Q: The target is a conserved phage C-terminal domain-containing protein from Sporosarcina, possibly just one domain of it: MTAESPQEEVQIAPSTEGKMPLAITKEVKSIKKNLVENDLDVVSVIEYLNDIANKQFKASSKATARLVKGRFSEGYTVADCKKAIDTKAKNWLDDPHWQKYLRPSTLFNATNFENYLEESRAVTCQKAVHQSHSN

The starting minibinder, which receives every mutation, is: QEEEEEEEEEDDIEYLYDLLEINEMIMFNLMKLLKKIENGEELSESEKKDMKMLITMMKADMNEIRKVLKRMRRRRNGENFDEEEEEEEEEDQ

Predicted starting complex, target first:
């Protein structure tokens, strides 16, 4: 059963009185507010990046939220995002030529993110082998 | 309604400037490596890896620019299509 929310436009066919849209406007604002404020995962990811990279990127930026939500829609998690941040911060944070790339438009681009996350998995495998060896 | 569309347009414009800045930084770093080659120097294995990574990052950045420009054009044309096409970027690949 598909919800036909756009069909409400027909029902609000304009009465010259103009009172009818007020309740609809309130509901639309509530839904929009819930989508932005209830997605604490975007906020968590961006605050983690800001803490690691000492930056002040805004999670409320539409472009930034779109990038991070795009990764969530592909099945990645907050933990995946944090792993990608950790991995690239280890490589780039102390490098003046590369530290500027620690930003949402680079890290959470679909192609880049896949590469960085794969890199994090290779490091994890290396640590497991190294830990076994050091004993 | 018109105010909301103007805000989205401004957000897209700011994002475009961010993407262009990233492109300029990438081009600067690539030009440094190319200058070494032009001077007859050989790139180290680390520098070759950097060059490949920078090229990949540039292509990814340019794809984002195309997506933003497409979104802005659709908004001007009054289309109902939305962010779903950005999530289907994989079809272009």
């Amino acid at each position: 059963m598909t919800a036909e929310s756009p069909q409400e436009e027909v029902q609000i066919a304009p009465s010259t009185e103009g009172k009818m849209p007020l309740a609809i406007t309130k509901e639309v604002k509530s839904i929009k507010k819930n989508l932005v404020e209830n997605d604490l995962d975007v906020v968590s990811v961006i605050e983690y990046l800001n803490d690691i990279a000492n930056k002040q990127f805004k999670a409320s930026s539409k472009a930034t939220a779109r990038l991070v939500k795009g990764r969530f829609s592909e099945g990645y998690t907050v933990a995946d995002c944090k792993k990608a941040i950790d991995t690239k911060a280890k490589n780039w944070l102390d490098d003046p030529h590369w530290q500027k790339y620690l930003r949402p438009s680079t890290l959470f681009n679909a192609t880049n993110f896949e590469n960085y996350l794969e890199e994090s998995r290779a490091v994890t495998c290396q640590k497991a082998v190294h830990q076994s060896h050091s004993n | 309604q018109e105010e909301e569309e103007e805000e989205e347009e401004e957000d897209d414009i700011e994002y475009l400037y961010d993407l262009l800045e990233i492109n300029e930084m990438i081009m600067f770093n690539l030009m440094k490596l190319l200058k070494k080659i032009e001077n007859g120097e050989e790139l180290s294995e680390s520098e070759k890896k950097d060059m490949k990574m920078l090229i990949t990052m540039m292509k990814a950045d340019m794809n984002e620019i195309r997506k933003v420009l497409k979104r802005m054009r659709r908004r001007r044309n009054g289309e109902n299509f939305d962010e779903e096409e950005e999530e289907e970027e994989e079809e272009d690949q």

Where do they meet?

A: Binder helix 1 runs along target K62, A63, L67, R103, S105, K100 and Y101. Helix 2 meets target W92, W98, Y101 and N109. All structures and outcomes here are computed predictions, not measurements.

Q: The first design combines A60E, R71K and E86L. A60's backbone hydrogen-bonds to target N109, R71 lies near target R66, and loop residue E86 has no steady contact. Where does predicted binding stand against the start?

A: Far behind, with no reliable docked arrangement. Glutamate may crowd position 60, but no mutation is isolated.

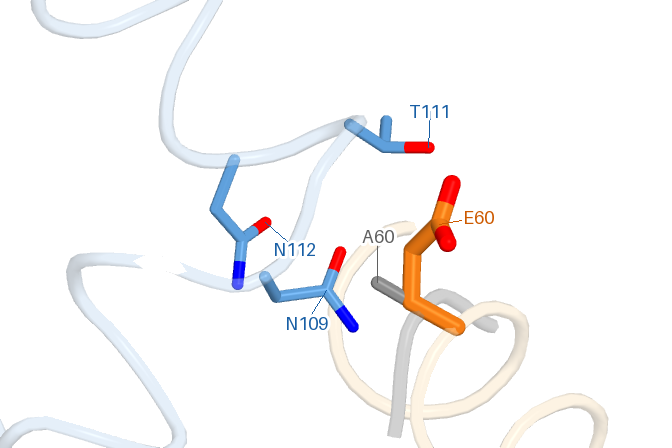
A60E overlaid on the earlier pose near target N109, T111 and N112, with the old side chain gray, the new orange and target residues blue. These views use one predicted model apiece and draw its polar contacts as dashes; the discussion ignores those that don't recur across predictions.

Q: Y15 rests against target A63 and L67. Does Y15F compromise predicted binding?

A: No, it strengthens it, and this becomes the best design so far. F15 keeps those contacts and adds target S105, while binder D11 gains a hydrogen bond to target S61. Losing the hydroxyl probably suits this largely nonpolar patch.

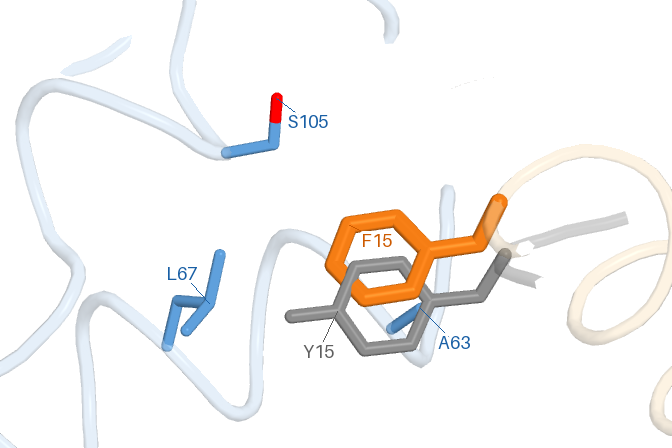
Y15F with target A63, L67 and S105.

Q: Next come D11E, T56N and E86T. D11 hydrogen-bonds to target S61 and the backbone of K62 and A63. T56 grazes target T111, N112 and N115, and E86 brushes target R66. Is predicted binding enhanced?

A: No, diminished. E11 merely rests on target K62, N56 grazes target N112, and T86 has no steady partner. Glutamate may be too long for aspartate's hydrogen bonds, though the other mutations could contribute.

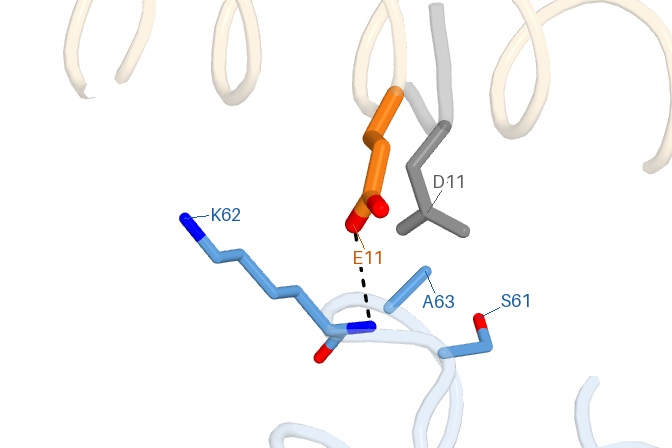
D11E with target S61, K62 and A63.

Q: Is D11W alone, at that same hydrogen-bonding position, a predicted gain, loss or neutral?

A: A loss. Tryptophan lies against target S61 and K62, but packing apparently cannot replace the hydrogen bonds.

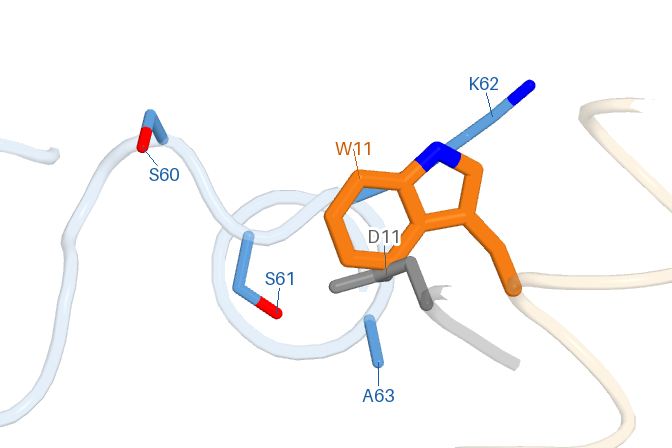
D11W with target S60, S61, K62 and A63.

Q: Take D11N, I26M and D82W. I26 contacts target Y101, and D82 is in a loop with no steady partner. How does predicted binding compare with the best design so far?

A: It falls behind. M26 still meets target Y101 and W82 stays unengaged. N11 touches target K62 without the hydrogen bonds, hinting that aspartate's charge matters as well as its size.

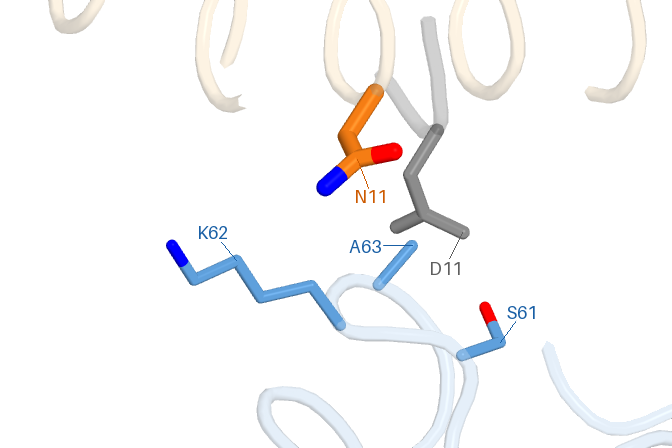
D11N with target S61, K62 and A63.

Q: D18 forms a salt bridge with target R103 and a hydrogen bond to S105. Does D18S, with I26L and A60T, compromise predicted binding?

A: Yes, severely, leaving no dependable pose. The missing charge or a branched residue at 60 could be responsible.

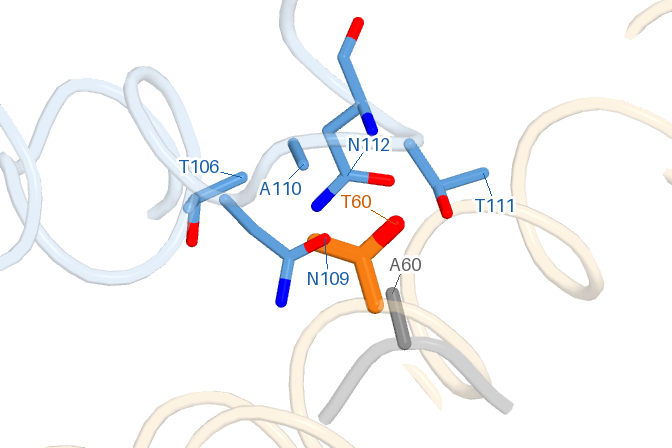
A60T overlaid on the earlier pose near target T106, N109, T111 and N112.

Q: At the same positions, do D18Y, I26K and A60F enhance predicted binding?

A: No, it is greatly diminished, again without a trustworthy pose. Position 18 loses its acid and position 60 grows, but neither can be separated from the new lysine.

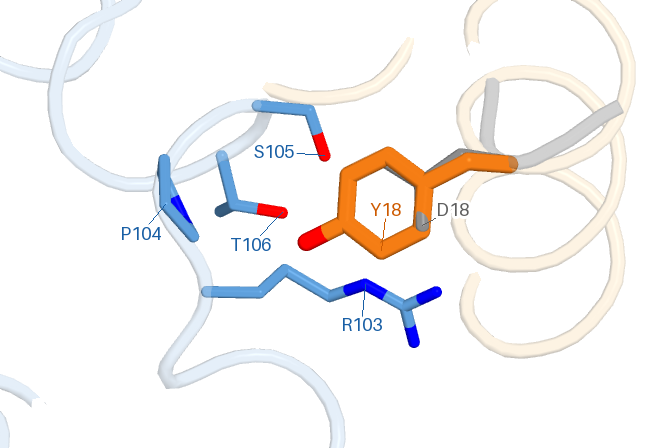
D18Y overlaid on the earlier pose near target R103, P104, S105 and T106.

Q: M57, in helix 2, leans on target Y101. How would you label M57W for predicted binding?

A: A large loss. W57 reaches target W92, Y101 and T106, but the binder shifts and its I26 stops packing against target Y101. The rigid ring probably needs more room than the original fit allows.

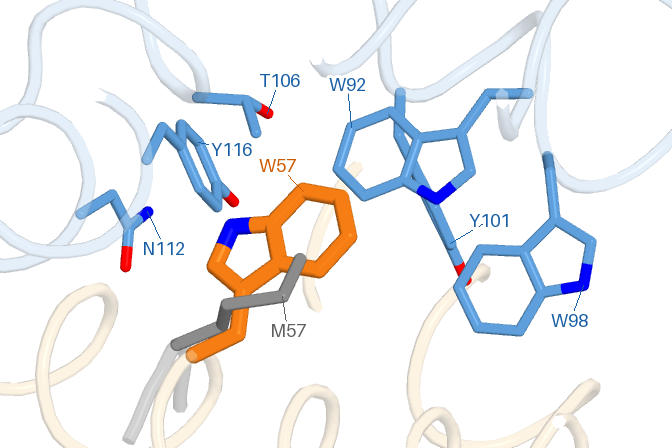
M57W with target W92, W98, Y101, T106, N112 and Y116.

Q: E64 skims target L67 and N109. Where does E64Q stand in predicted binding?

A: Level with the best design so far, and it is not kept. Glutamine makes the same faint contacts, so the charge seems dispensable here.

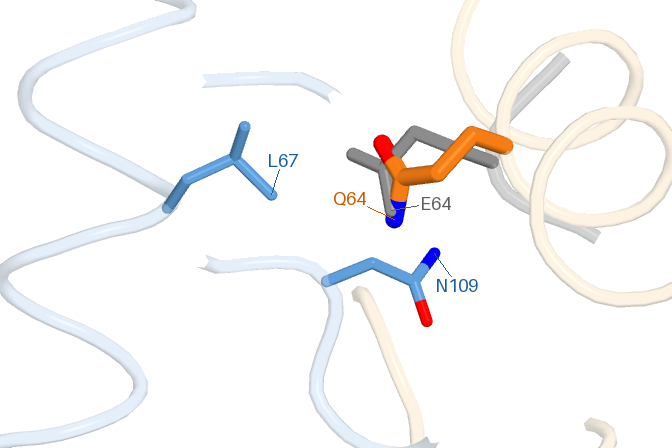
E64Q with target L67 and N109.

Q: L19 only brushes target S105. Is L19S predicted to compromise binding?

A: Yes, badly. S19 has no steady contact, and binder D11 loses its hydrogen bonds to target S61 and A63. Leucine's slight contact doesn't explain so large an effect; perhaps it helps hold helix 1 in place.

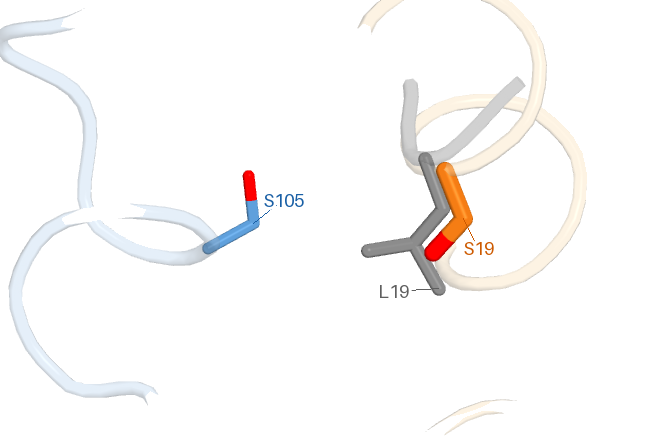
L19S with target S105.

Q: Does D82E, at that unengaged loop position, enhance predicted binding?

A: No, it is essentially unaltered, and D82 stays. Neither acid settles against the target.

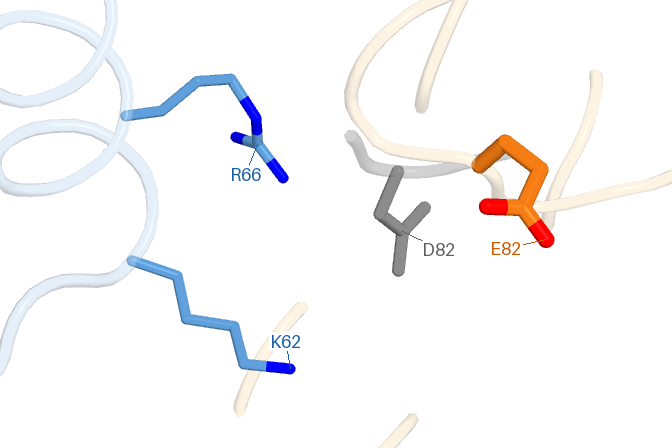
D82E with target K62 and R66.

Q: A60G alone trims the residue whose backbone bonds to target N109. Gain, loss or neutral in the prediction?

A: Loss. G60 only grazes target N109 and T111, and the hydrogen bond disappears. Glycine's flexibility may loosen the helix that presents that backbone.

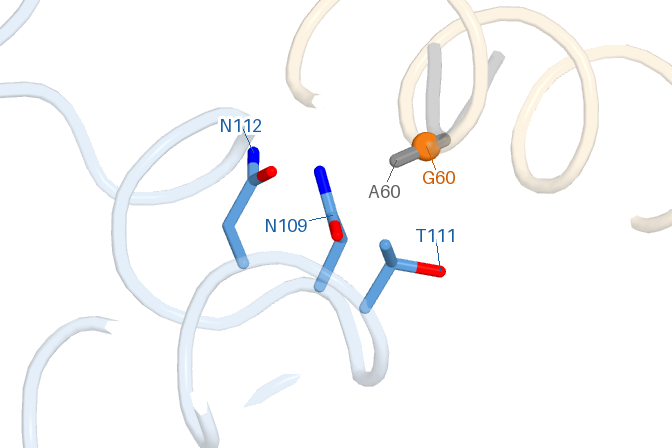
A60G with target N109, T111 and N112.

Q: Back at the aspartate bonded to target S61, where does D11F stand in predicted binding?

A: Far behind. The ring touches target K62 but cannot make the hydrogen bonds, and binder F15 loses target S105.

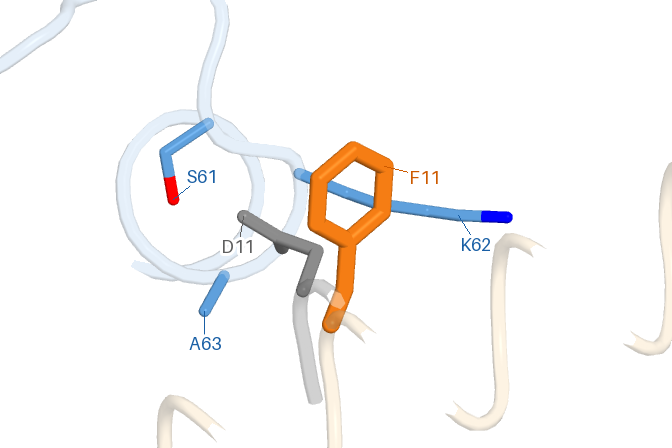
D11F with target S61, K62 and A63.

Q: Does the smaller D11L compromise predicted binding?

A: Yes, heavily. L11 also rests on target K62 without hydrogen bonds, while binder E8 loses target K62 and R66. Aspartate likely anchors this end of the helix.

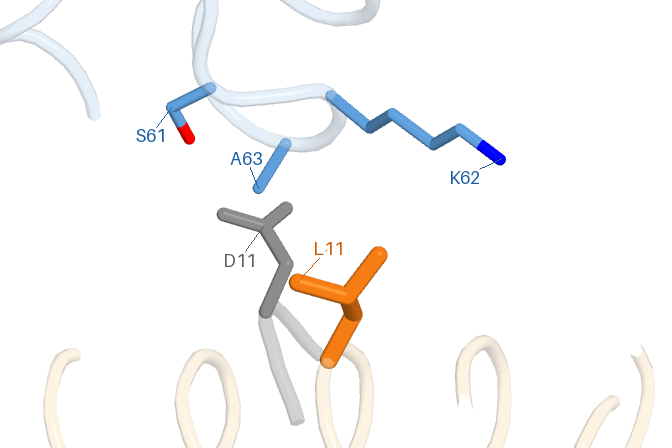
D11L with target S61, K62 and A63.

Q: Consider M53F, M57K and E89F. M53 contacts target W98, M57 meets target Y101, and loop residue E89 pairs with the target's R71. Is predicted binding enhanced?

A: No, diminished. F53 touches target W92, W98, Y101 and T106, K57 hydrogen-bonds to target S105 and T106, and F89 disengages. The pose shifts and binder D11 loses its bonds to target S61 and K62, which may outweigh the new contacts.

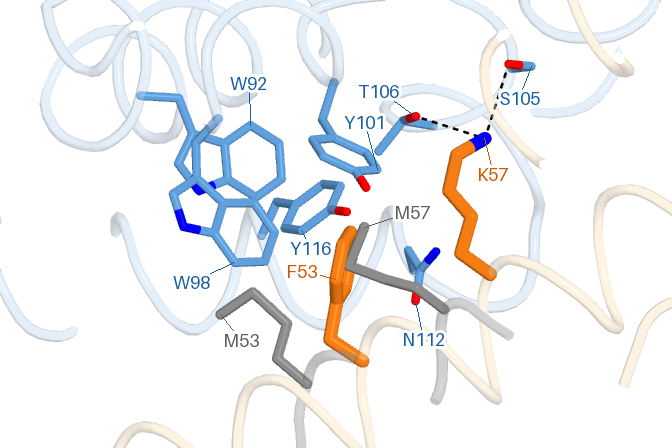
M53F and M57K with target W92, W98, Y101, S105 and T106.

Q: Now E8D, F15Y and I26L. E8 pairs with target K62 and R66, F15 covers target A63, L67 and S105, and I26 meets target Y101. What is the predicted label?

A: Loss. L26 keeps its contacts, but D8 gives up target R66, Y15 gives up target S105, and the binder shifts. Undoing Y15F plausibly contributes, given its earlier effect alone.

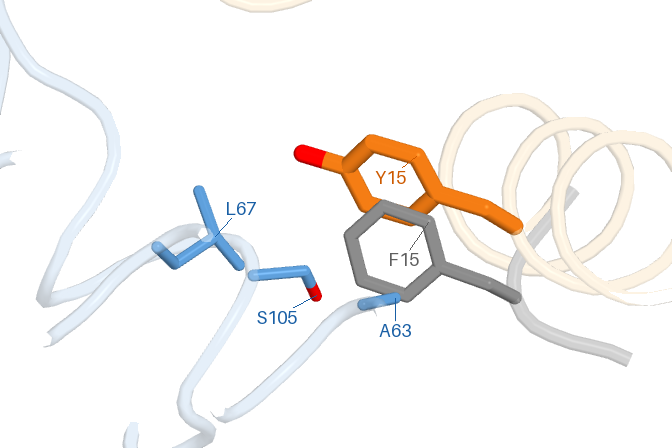
F15Y with target A63, L67 and S105.

Q: Binder R71 lies against target R66, positive beside positive. Where does R71Y stand in predicted binding?

A: Level, so R71 stays. Tyrosine keeps the contact without the repulsion, but binder E8 loses its salt bridge to target R66, possibly cancelling any benefit.

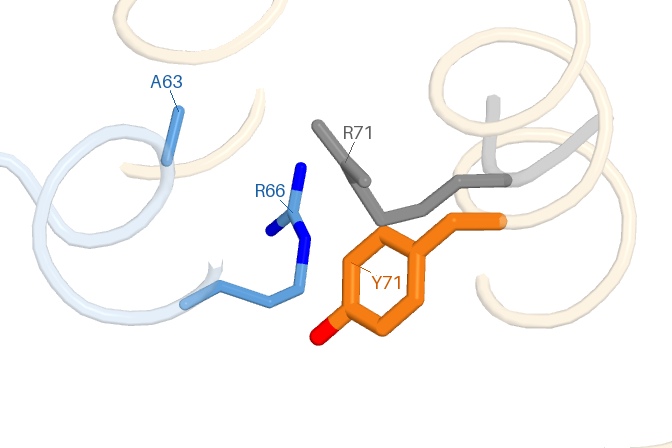
R71Y with target A63 and R66.

Q: Take D18E, M25S and E83Q. D18 engages target R103 and S105, M25 rests on target K100 and Y101, and loop residue E83 has no steady partner. Is predicted binding compromised?

A: No, it is strengthened, and all three carry forward. E18 drops the bond to target S105 but keeps the R103 salt bridge and packs against that arginine. S25 adds hydrogen bonds to target K100 and Y101, while Q83 remains free. The helix 1 mutations are the likelier causes, though neither is isolated.

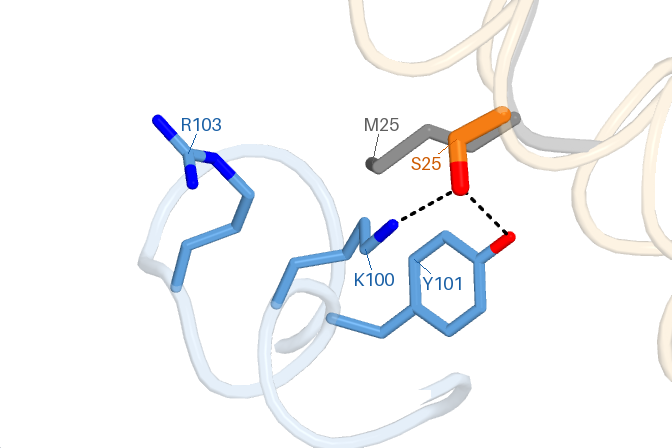
M25S with target K100, Y101 and R103.

Q: On that design come I26L, M53E and E87K. I26 meets target Y101, M53 lies on target W92 and W98, and E87 is unengaged. Is predicted binding enhanced?

A: No, essentially unaltered, so none is kept. L26 preserves its contacts and K87 stays free. E53 forms a salt bridge with target K88 but leaves W92 and approaches the like-charged E119, perhaps an even trade.

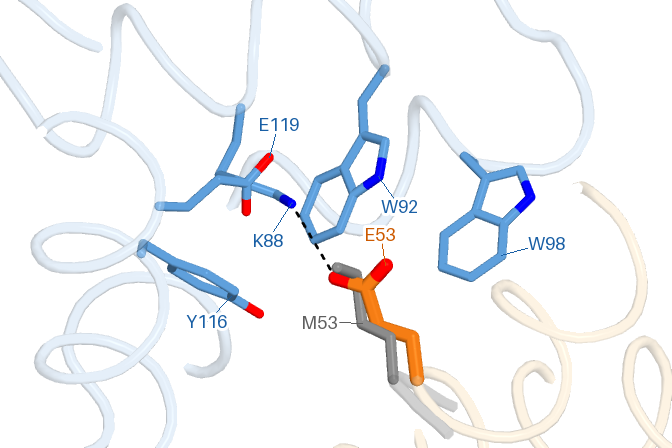
M53E with target K88, W92, W98, Y116 and E119.

Q: Which design is best overall?

A: The one carrying Y15F, D18E, M25S and E83Q, which has a confidently modelled interface and is predicted to bind better than the start: QEEEEEEEEEDDIEFLYELLEINESIMFNLMKLLKKIENGEELSESEKKDMKMLITMMKADMNEIRKVLKRMRRRRNGENFDQEEEEEEEEDQ

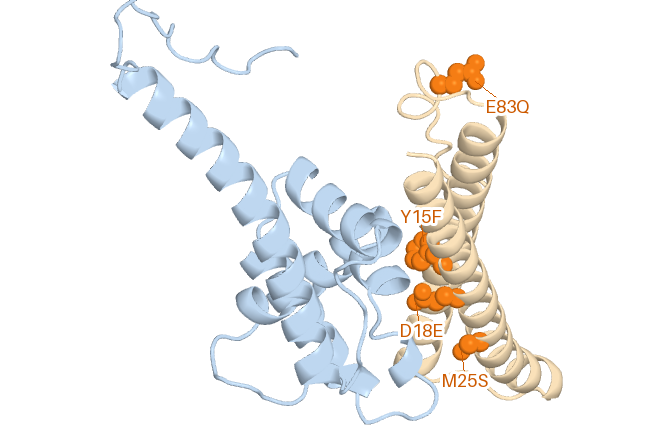
The final complex, with the target pale blue, the binder pale orange and side chains that differ from the start as orange spheres.

Q: What does this target want from a binder?

A: On helix 1, the predictions favor aspartate at 11 to hydrogen-bond with target S61 and the neighbouring backbone, phenylalanine at 15 over target A63 and L67, and leucine at 19. An acid at 18 faces target R103, and serine at 25 suits target K100 and Y101, though their support comes from combined mutations.

On helix 2, they favor methionine at 57 against target W92 and Y101, and alanine at 60 beside target N109. Binder D50, M53 and L54 cover target W98. Positions 64, 71 and 82 tolerate the single mutations tried.

The predictions argue against replacing D11, shrinking L19 to serine, or putting tryptophan at 57 or glycine at 60. Larger residues at 60 are suspect too, and extra contacts that come with a shifted pose bring no predicted gain here.